# A helical minibinder against GemA

How can a small helical protein grip a surface that offers so few large side chains? The site on regulatory protein GemA, from Gammaproteobacteria, combined two bulky tryptophans with a low stretch of glycines and alanines, bordered by polar and charged groups. A binder had to cover both the rings and the flat ground beside them while accommodating that polar rim.

Target sequence: MTDPTRTRDLKLIHIAAKQMAWDENTYRAILERITGNASAADLNAKQRSAVIDEFVRLGWKIKQRKGHRKLGTLPEDRQRLVWKIGAYLADAGRAWAYADGIARRVCKVESVRFCTPEQLHKIVAALEYDQQRRQRKANKTPPEVA

Starting binder, 72 residues: SSLAERLLRELYAEIDELVDASGGKYSAEQRAEYRQNAASVFAQLKANGASPERLRRAKEVFSEMLREILGQ

Predicted starting complex, target first:
């Protein structure tokens, strides 16, 4: 009975996954990559520490007690942001790699798949700016007198 | 049977396959929403005169997006 950190660590890992808005497959893939095990319950204390450290490196902010901008922390909120990214890319005729490039450049994350909701919001904002620029270029002909 | 209609039908099949594989994770309303979102984008591309290459690229983007949303 000398593992008082186990319960705390598992709670933190669970909270972090929810706040990162990872779906189950992404979460399991990340755990497996770090520890070789897709189940947090089977991790020892050293492995749990490594998981928490990697979550922080991926952008998890430990201190979100007071924050309540939870719109991007639920799986369905993440889906809406990813749908927006896909819609902008399709409209612009750009490949998915374009959004991954934004994630690397702006968020220092390897791909959209690993982005936090906050980082996904930055990608959406970059794509909205790109869309507005494309629309201004398309509308260089003076507007018709209304 | 235009190219846009065929590509959209392929996306519908991908959506259905991923939703069915989820074991009930997604509601019928969510399935309809995902189909409707895809249909809206293709309707806009078609209305804007998108080339066959652009339509195929859009299909590739949406297939990848669906795997991100529904396959995970």

All structures here were modeled, and every statement about binding was a prediction drawn from the modeled interface, with nothing measured.

The binder began with helices 2 and 3 against the target. From helix 2, Tyr34 and Asn37 touched target Trp83. Helix 3 ran from the target's loop around Gly93, across Ala90 and Gly86, to Val82, Trp83 and Trp96. Each step altered the best design so far and was compared with it.

## The polar rim

The first step, Leu45→Glu/Glu68→Tyr, sent computed binding down. In helix 2, Leu45 had grazed target Ala90 and Asp91, while Glu68 in helix 3 had rested against target Trp96 and Arg113. The variant could not be placed on the target with confidence, so its contacts were unknown. Adding an acid near Asp91 and removing one near Arg113 were both plausible liabilities, but their effects could not be separated.

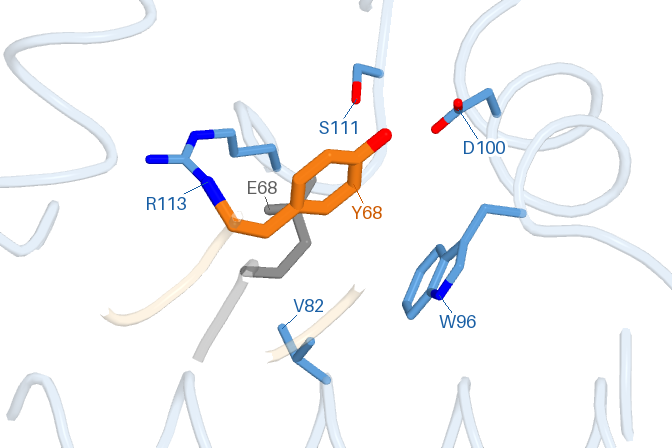
Glu68→Tyr near target Trp96 and Arg113, with the old side chain in gray, the new one in orange and target residues in blue. Throughout, dashed lines are the polar contacts of just the one model drawn; the description keeps to bonds found in a majority of the models.

With Arg57→Tyr in helix 3, computed binding also went down. The tyrosine lay against target Gly93 and Arg94, as the arginine had, and added a hydrogen bond to the backbone of Ala95. Elsewhere, binder Val61 lost target Ala95, Glu68 lost target Arg113, and the backbone of Ile69 lost its hydrogen bond to target Gln79. The local gain may have come at the expense of the fit along the helix.

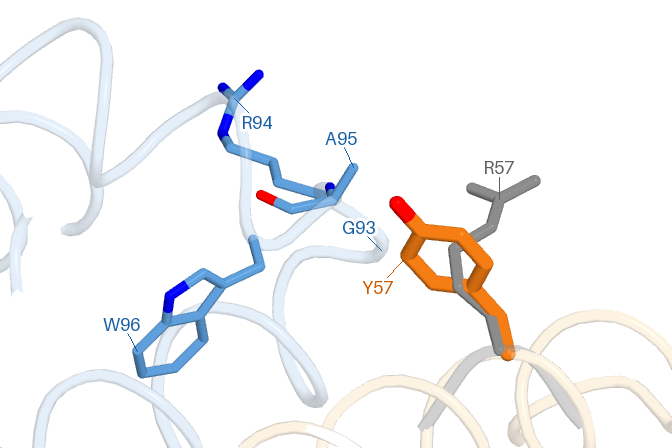
Arg57→Tyr beside target Gly93, Arg94, Ala95 and Trp96.

Tyr34→Gln left computed binding about level. This helix 2 tyrosine had hydrogen-bonded to target Gln79 and packed against Trp83, whereas the glutamine hydrogen-bonded to both. A polar contact apparently could stand in for ring packing here. The tyrosine stayed.

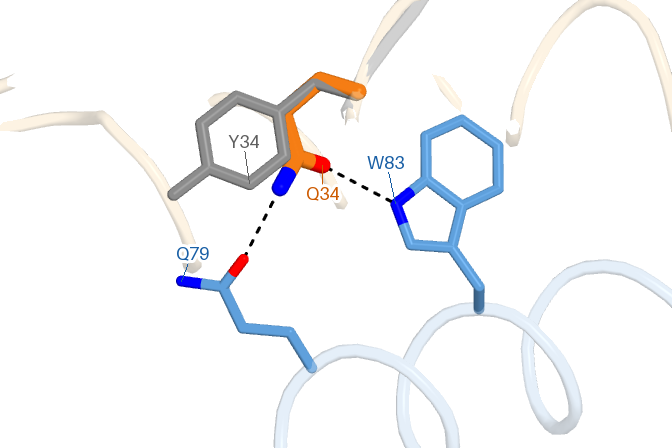
Tyr34→Gln with target Gln79 and Trp83.

Computed binding hardly moved with Arg54→Tyr/Ala58→Leu, both in helix 3. Arg54 had hydrogen-bonded to the backbone of target Asp91 and Ala92. The tyrosine bonded to the backbone of Ala87 instead and lay over Ala90 and Asp91, while Leu58 extended the alanine's contact with target Ala90 to Ala87. The binder shifted, and its Val41 lost target Ala87, so the larger pair seemed to redistribute contacts without improving them. Neither was kept.

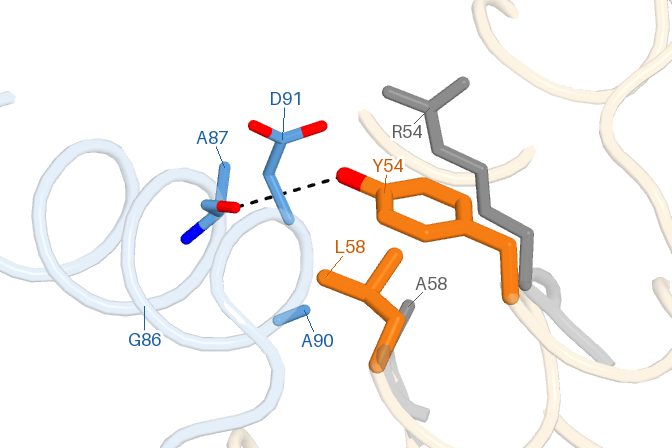
Arg54→Tyr/Ala58→Leu over target Gly86, Ala87, Ala90 and Asp91.

## The tryptophan face and the helices around it

Glu64→Gln made no real difference to computed binding and was set aside. Both side chains lay against target Trp96 from helix 3, which suggested that this contact did not depend on the negative charge.

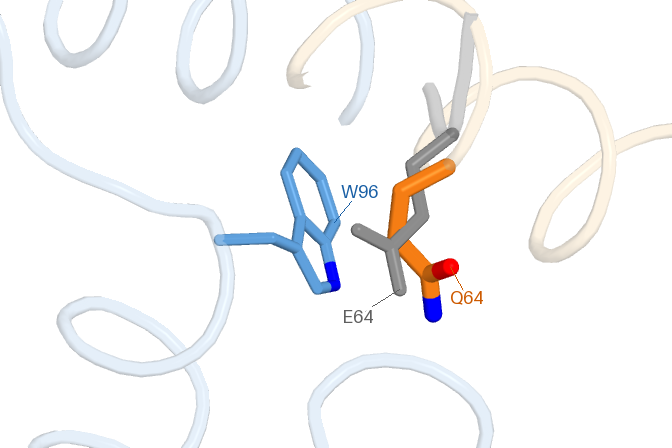
Glu64→Gln against target Trp96.

Phe62→Leu drove computed binding sharply up. The phenylalanine, in the middle of helix 3, had spanned target Trp83, Gly86 and Ala90. The leucine touched only Gly86, while binder Val61 reached Ala90 and Tyr34 packed against target Gln79. Some contacts at binder Glu68 and Ile69 disappeared. A smaller side chain may have let the helices settle differently in this particular design, though the contacts alone did not account for so large a gain. This became the best design so far.

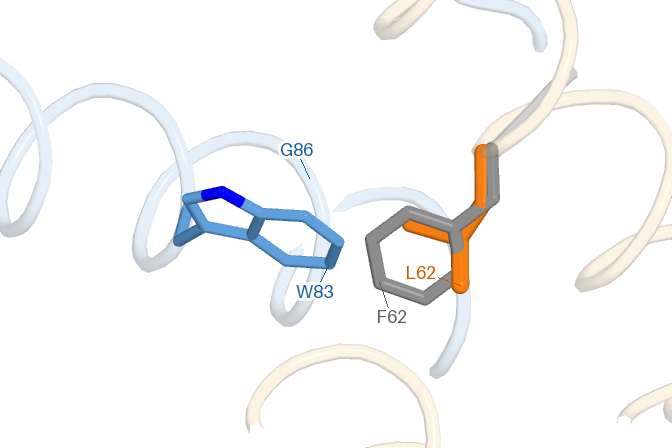
Phe62→Leu facing target Trp83 and Gly86.

Computed binding went down with Tyr34→Leu/Leu66→Asn. Leu34 in helix 2 only brushed target Gln79, giving up the tyrosine's hydrogen bond and its packing on Trp83. Asn66 in helix 3 made no lasting target contact, where the leucine had also touched Trp83. Stripping cover from that tryptophan probably outweighed new polar contacts, including a salt bridge from binder Glu33 to target Arg80, although neither substitution could be blamed alone.

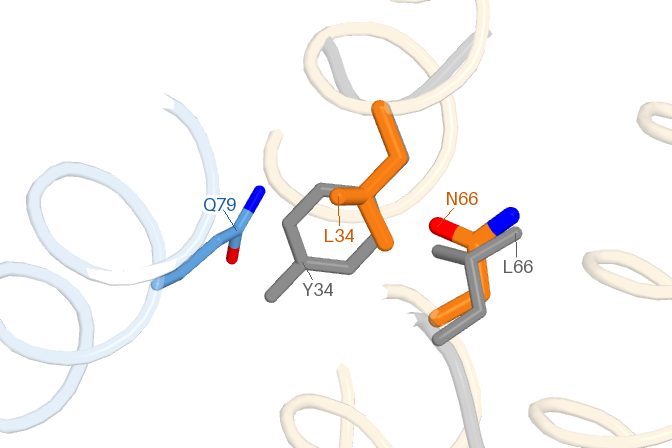
Tyr34→Leu/Leu66→Asn, shown with target Gln79.

Leu18→Val, in helix 1, brought computed binding up and was carried forward alongside Leu62. Neither side chain made steady contact with the target. Yet binder Tyr26 now packed against target Gln79, Gln30 hydrogen-bonded to it, and Glu33 formed a salt bridge with target Arg80. Meanwhile, binder Val61 left Ala90 and Leu66 left Trp83. The effect was presumably indirect, with the smaller residue changing how the binder's own helices fitted together.

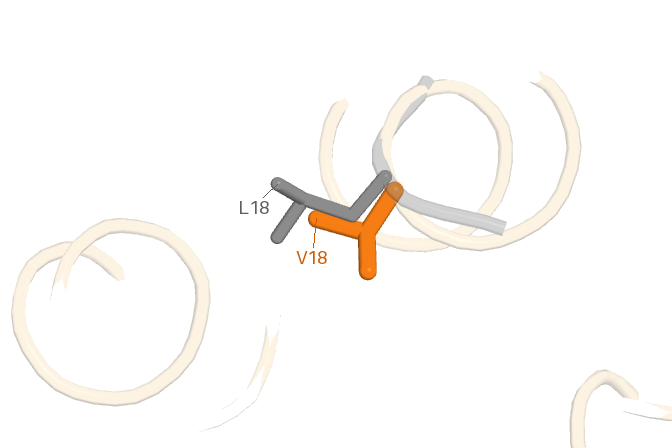
Leu18→Val, with no target residue near enough to be drawn.

After Ala38→Arg/Gln44→Gly, both in helix 2, computed binding went steeply down. Ala38 had packed against target Trp83 and Gln44 had skimmed Asp91, but neither replacement held a target contact. Binder Tyr34 also came off Trp83, and Leu62 off Gly86. A long, charged arginine may not have fitted the alanine's space, and glycine tends to destabilize helices, so either could have contributed.

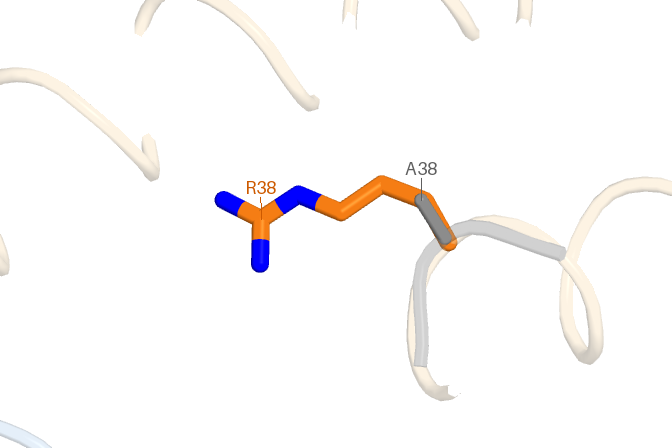
Ala38→Arg, with no target residue within drawing range.

## The end of helix 3 and the glycine–alanine stretch

Gln72→His, at the binder's C-terminus, kept computed binding roughly where it was. The histidine packed against target Arg113 and hydrogen-bonded to it, where the glutamine had made only a glancing contact. Such an interaction may be worth little on a flexible chain end that is open to water, and it was not retained.

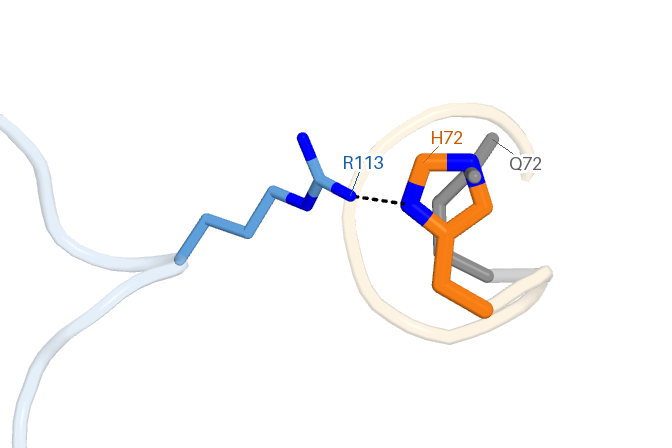
Gln72→His beside target Arg113.

Leu62→Phe restored the original helix 3 residue, with computed binding essentially unchanged. By now the leucine touched target Trp83 as well as Gly86, and the phenylalanine covered both and added Ala90. With Val18 present, the earlier advantage of leucine was no longer evident, suggesting that it depended on the surrounding packing. Leu62 remained.

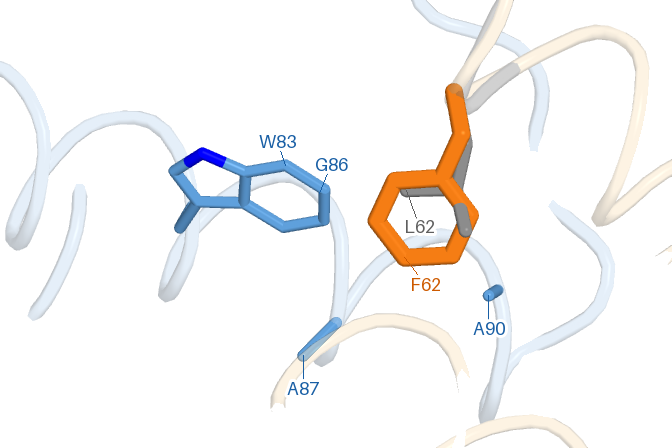
Leu62→Phe over target Trp83, Gly86, Ala87 and Ala90.

Computed binding held steady with Leu45→Arg. The arginine kept this helix 2 position against target Asp91 and added a salt bridge to it. However, binder Gln30 and Tyr34 lost their hydrogen bonds to target Gln79, and Ala58 lost target Ala90. Those losses may have offset the charge pairing, and the leucine stayed.

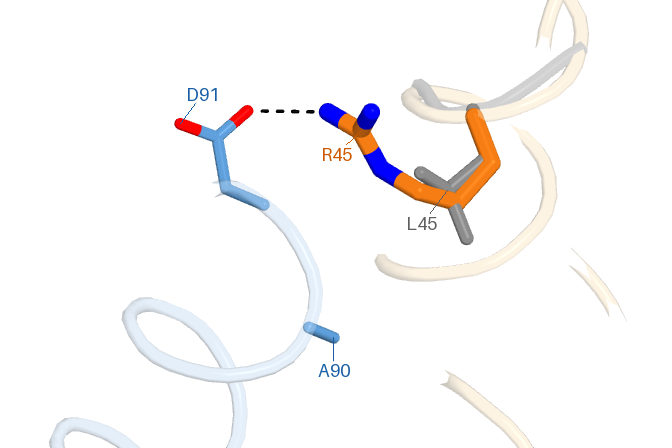
Leu45→Arg near target Ala90 and Asp91.

Val61→Phe took computed binding a long way down. From helix 3, the valine had packed against target Leu89 and Trp96, with a backbone hydrogen bond to the latter. The phenylalanine also reached Gly86 and Ala90, but that bond was gone. Binder Arg54 lost target Gly93, Ala58 lost Ala90, and Gln30 lost its bond to Gln79. The ring probably propped the helix away from a surface too shallow to receive it.

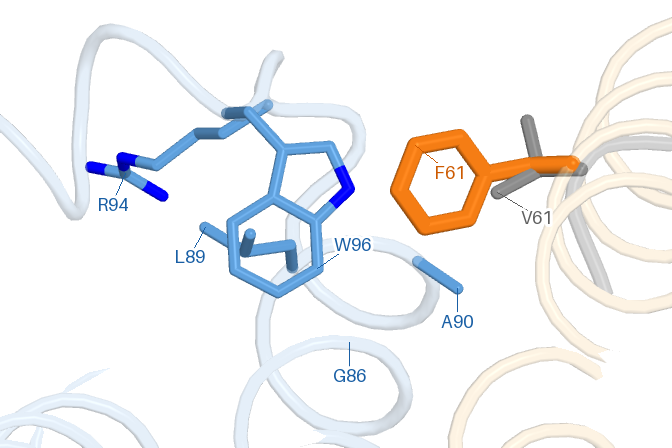
Val61→Phe among target Gly86, Leu89, Ala90 and Trp96.

## The helix 2 edge

Asn37→Glu moved computed binding down. Both residues packed against target Trp83, while binder Leu62 gained target Ala90 and Ile69 lost Arg113. These small changes did not clearly explain the decline. A longer, charged side chain may have been less suited to lying beside the ring than a short, neutral amide.

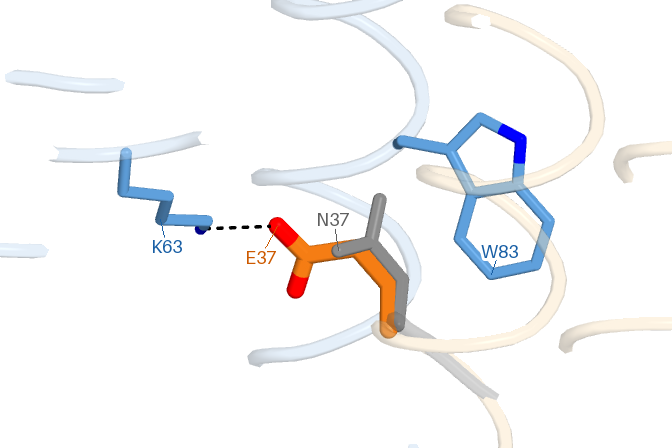
Asn37→Glu with target Trp83 and Lys63.

No appreciable change in computed binding followed Gln44→Met. Like the glutamine, the methionine only just reached target Asp91, so its hydrophobic side chain appeared to have little to bury against. It was not adopted.

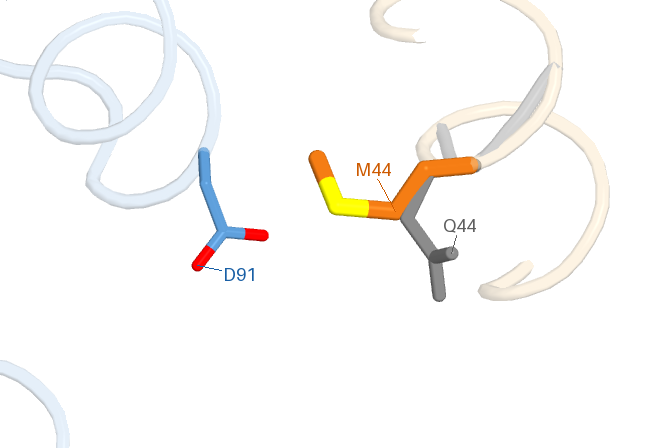
Gln44→Met near target Asp91.

## Around target Val82 and Trp83

Computed binding went up with Ile69→Val/Leu70→Phe at the end of helix 3, and both were carried forward. Val69 kept the isoleucine's contacts with target Val82 and Trp96 but no longer reached Arg113, against which binder Gln72 now packed. Phe70 covered the same target residues as the leucine: Gln79, Val82 and Trp83. Binder Val61 regained Ala90, while Gln30 and Tyr34 lost their hydrogen bonds to Gln79. A broader ring beside a smaller neighbor plausibly filled this patch better, but the gain belonged to the pair.

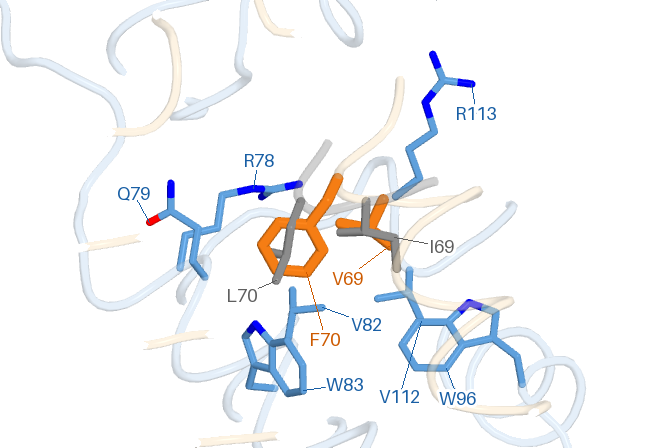
Ile69→Val/Leu70→Phe near target Gln79, Val82, Trp83, Trp96 and Arg113.

Phe70→Thr sent computed binding far down. The threonine lost the ring's contacts with target Gln79, Val82 and Trp83, and merely grazed Asp23 and Asn25 as the binder moved. Binder Val69 also left target Trp96, and Gln72 left Arg113. A small polar residue seemed unable to anchor this end of the helix.

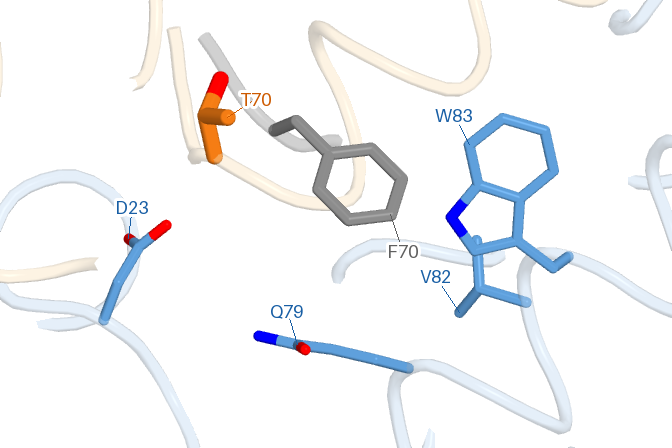
Phe70→Thr with target Asp23, Gln79, Val82 and Trp83.

With Phe70→Tyr, computed binding went down too, though less severely. The tyrosine still packed against target Gln79 and Val82 and hydrogen-bonded to the Gln79 backbone, but its packing on Trp83 gave way to a hydrogen bond. The patch seemed to prefer nonpolar cover, perhaps because the new bonds did not repay the cost of taking a hydroxyl out of water.

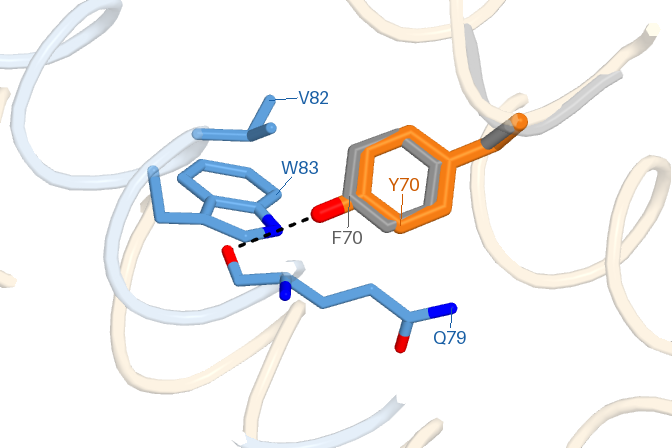
Phe70→Tyr against target Gln79, Val82 and Trp83.

Back on helix 2, Asn37→Val pushed computed binding heavily down. The valine still touched target Trp83, but the binder changed position. Its Tyr34 lost packing on target Gln79, Ala38 lost Trp83, and Val61 lost Leu89, although Val41 and Leu62 gained Ala90 and the Tyr34 backbone bonded to Trp83. Valine branches close to the backbone and may have disturbed the seating. Together with the glutamate result, this suggested that asparagine's particular shape and neutral polarity both mattered.

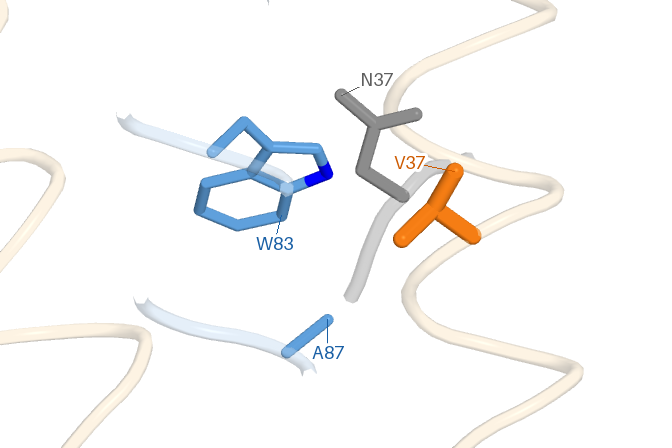
Asn37→Val beside target Trp83 and Ala87.

## What the GemA site asked of a binder

The best design overall carried Leu18→Val/Phe62→Leu/Ile69→Val/Leu70→Phe. Its computed binding was far above that of the starting binder, and its interface was modeled with confidence.

Final binder: SSLAERLLRELYAEIDEVVDASGGKYSAEQRAEYRQNAASVFAQLKANGASPERLRRAKEVLSEMLREVFGQ

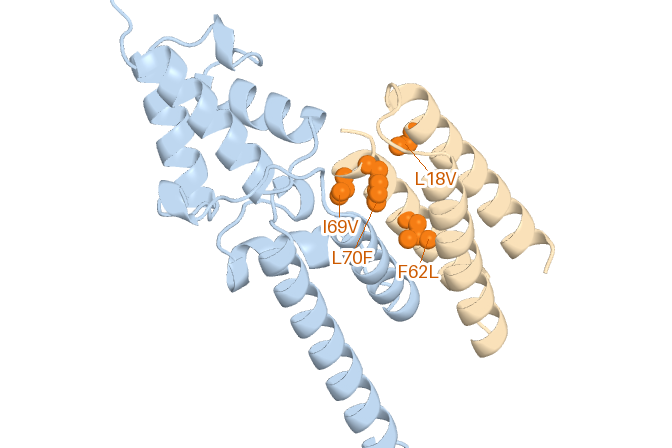
The whole final complex, with the target in pale blue, the binder in pale orange and side chains that differ from the start as orange spheres.

The predictions favored close, mostly nonpolar cover of target Val82, Trp83 and Trp96. Binder Leu62, Met65, Val69 and Phe70 supplied it from helix 3, with Ile15, Tyr34, Asn37 and Ala38 completing the enclosure of Trp83. Position 70 did best with a large hydrophobic side chain lacking a hydroxyl, and position 37 with asparagine. Position 62 accepted leucine or phenylalanine once Val18 was present, and that valine was favored despite lying away from the target.

Over the shallow stretch from target Gly86 to Ala90, the models favored a compact valine at binder position 61, with Val41 and Ala58 alongside. At the rim, binder Glu33 paired with target Arg80 and Arg54 bonded to the Asp91 backbone. Positions 44, 45, 64 and 72 tolerated substitution, but an added hydrogen bond or salt bridge there brought no predicted gain.

The predictions argued against aromatic rings at binder positions 57 and 61, glutamate or valine at 37, threonine or tyrosine at 70, and combinations that uncovered target Trp83. They favored side chains sized to keep both helices seated, even over alternatives that touched more of the target.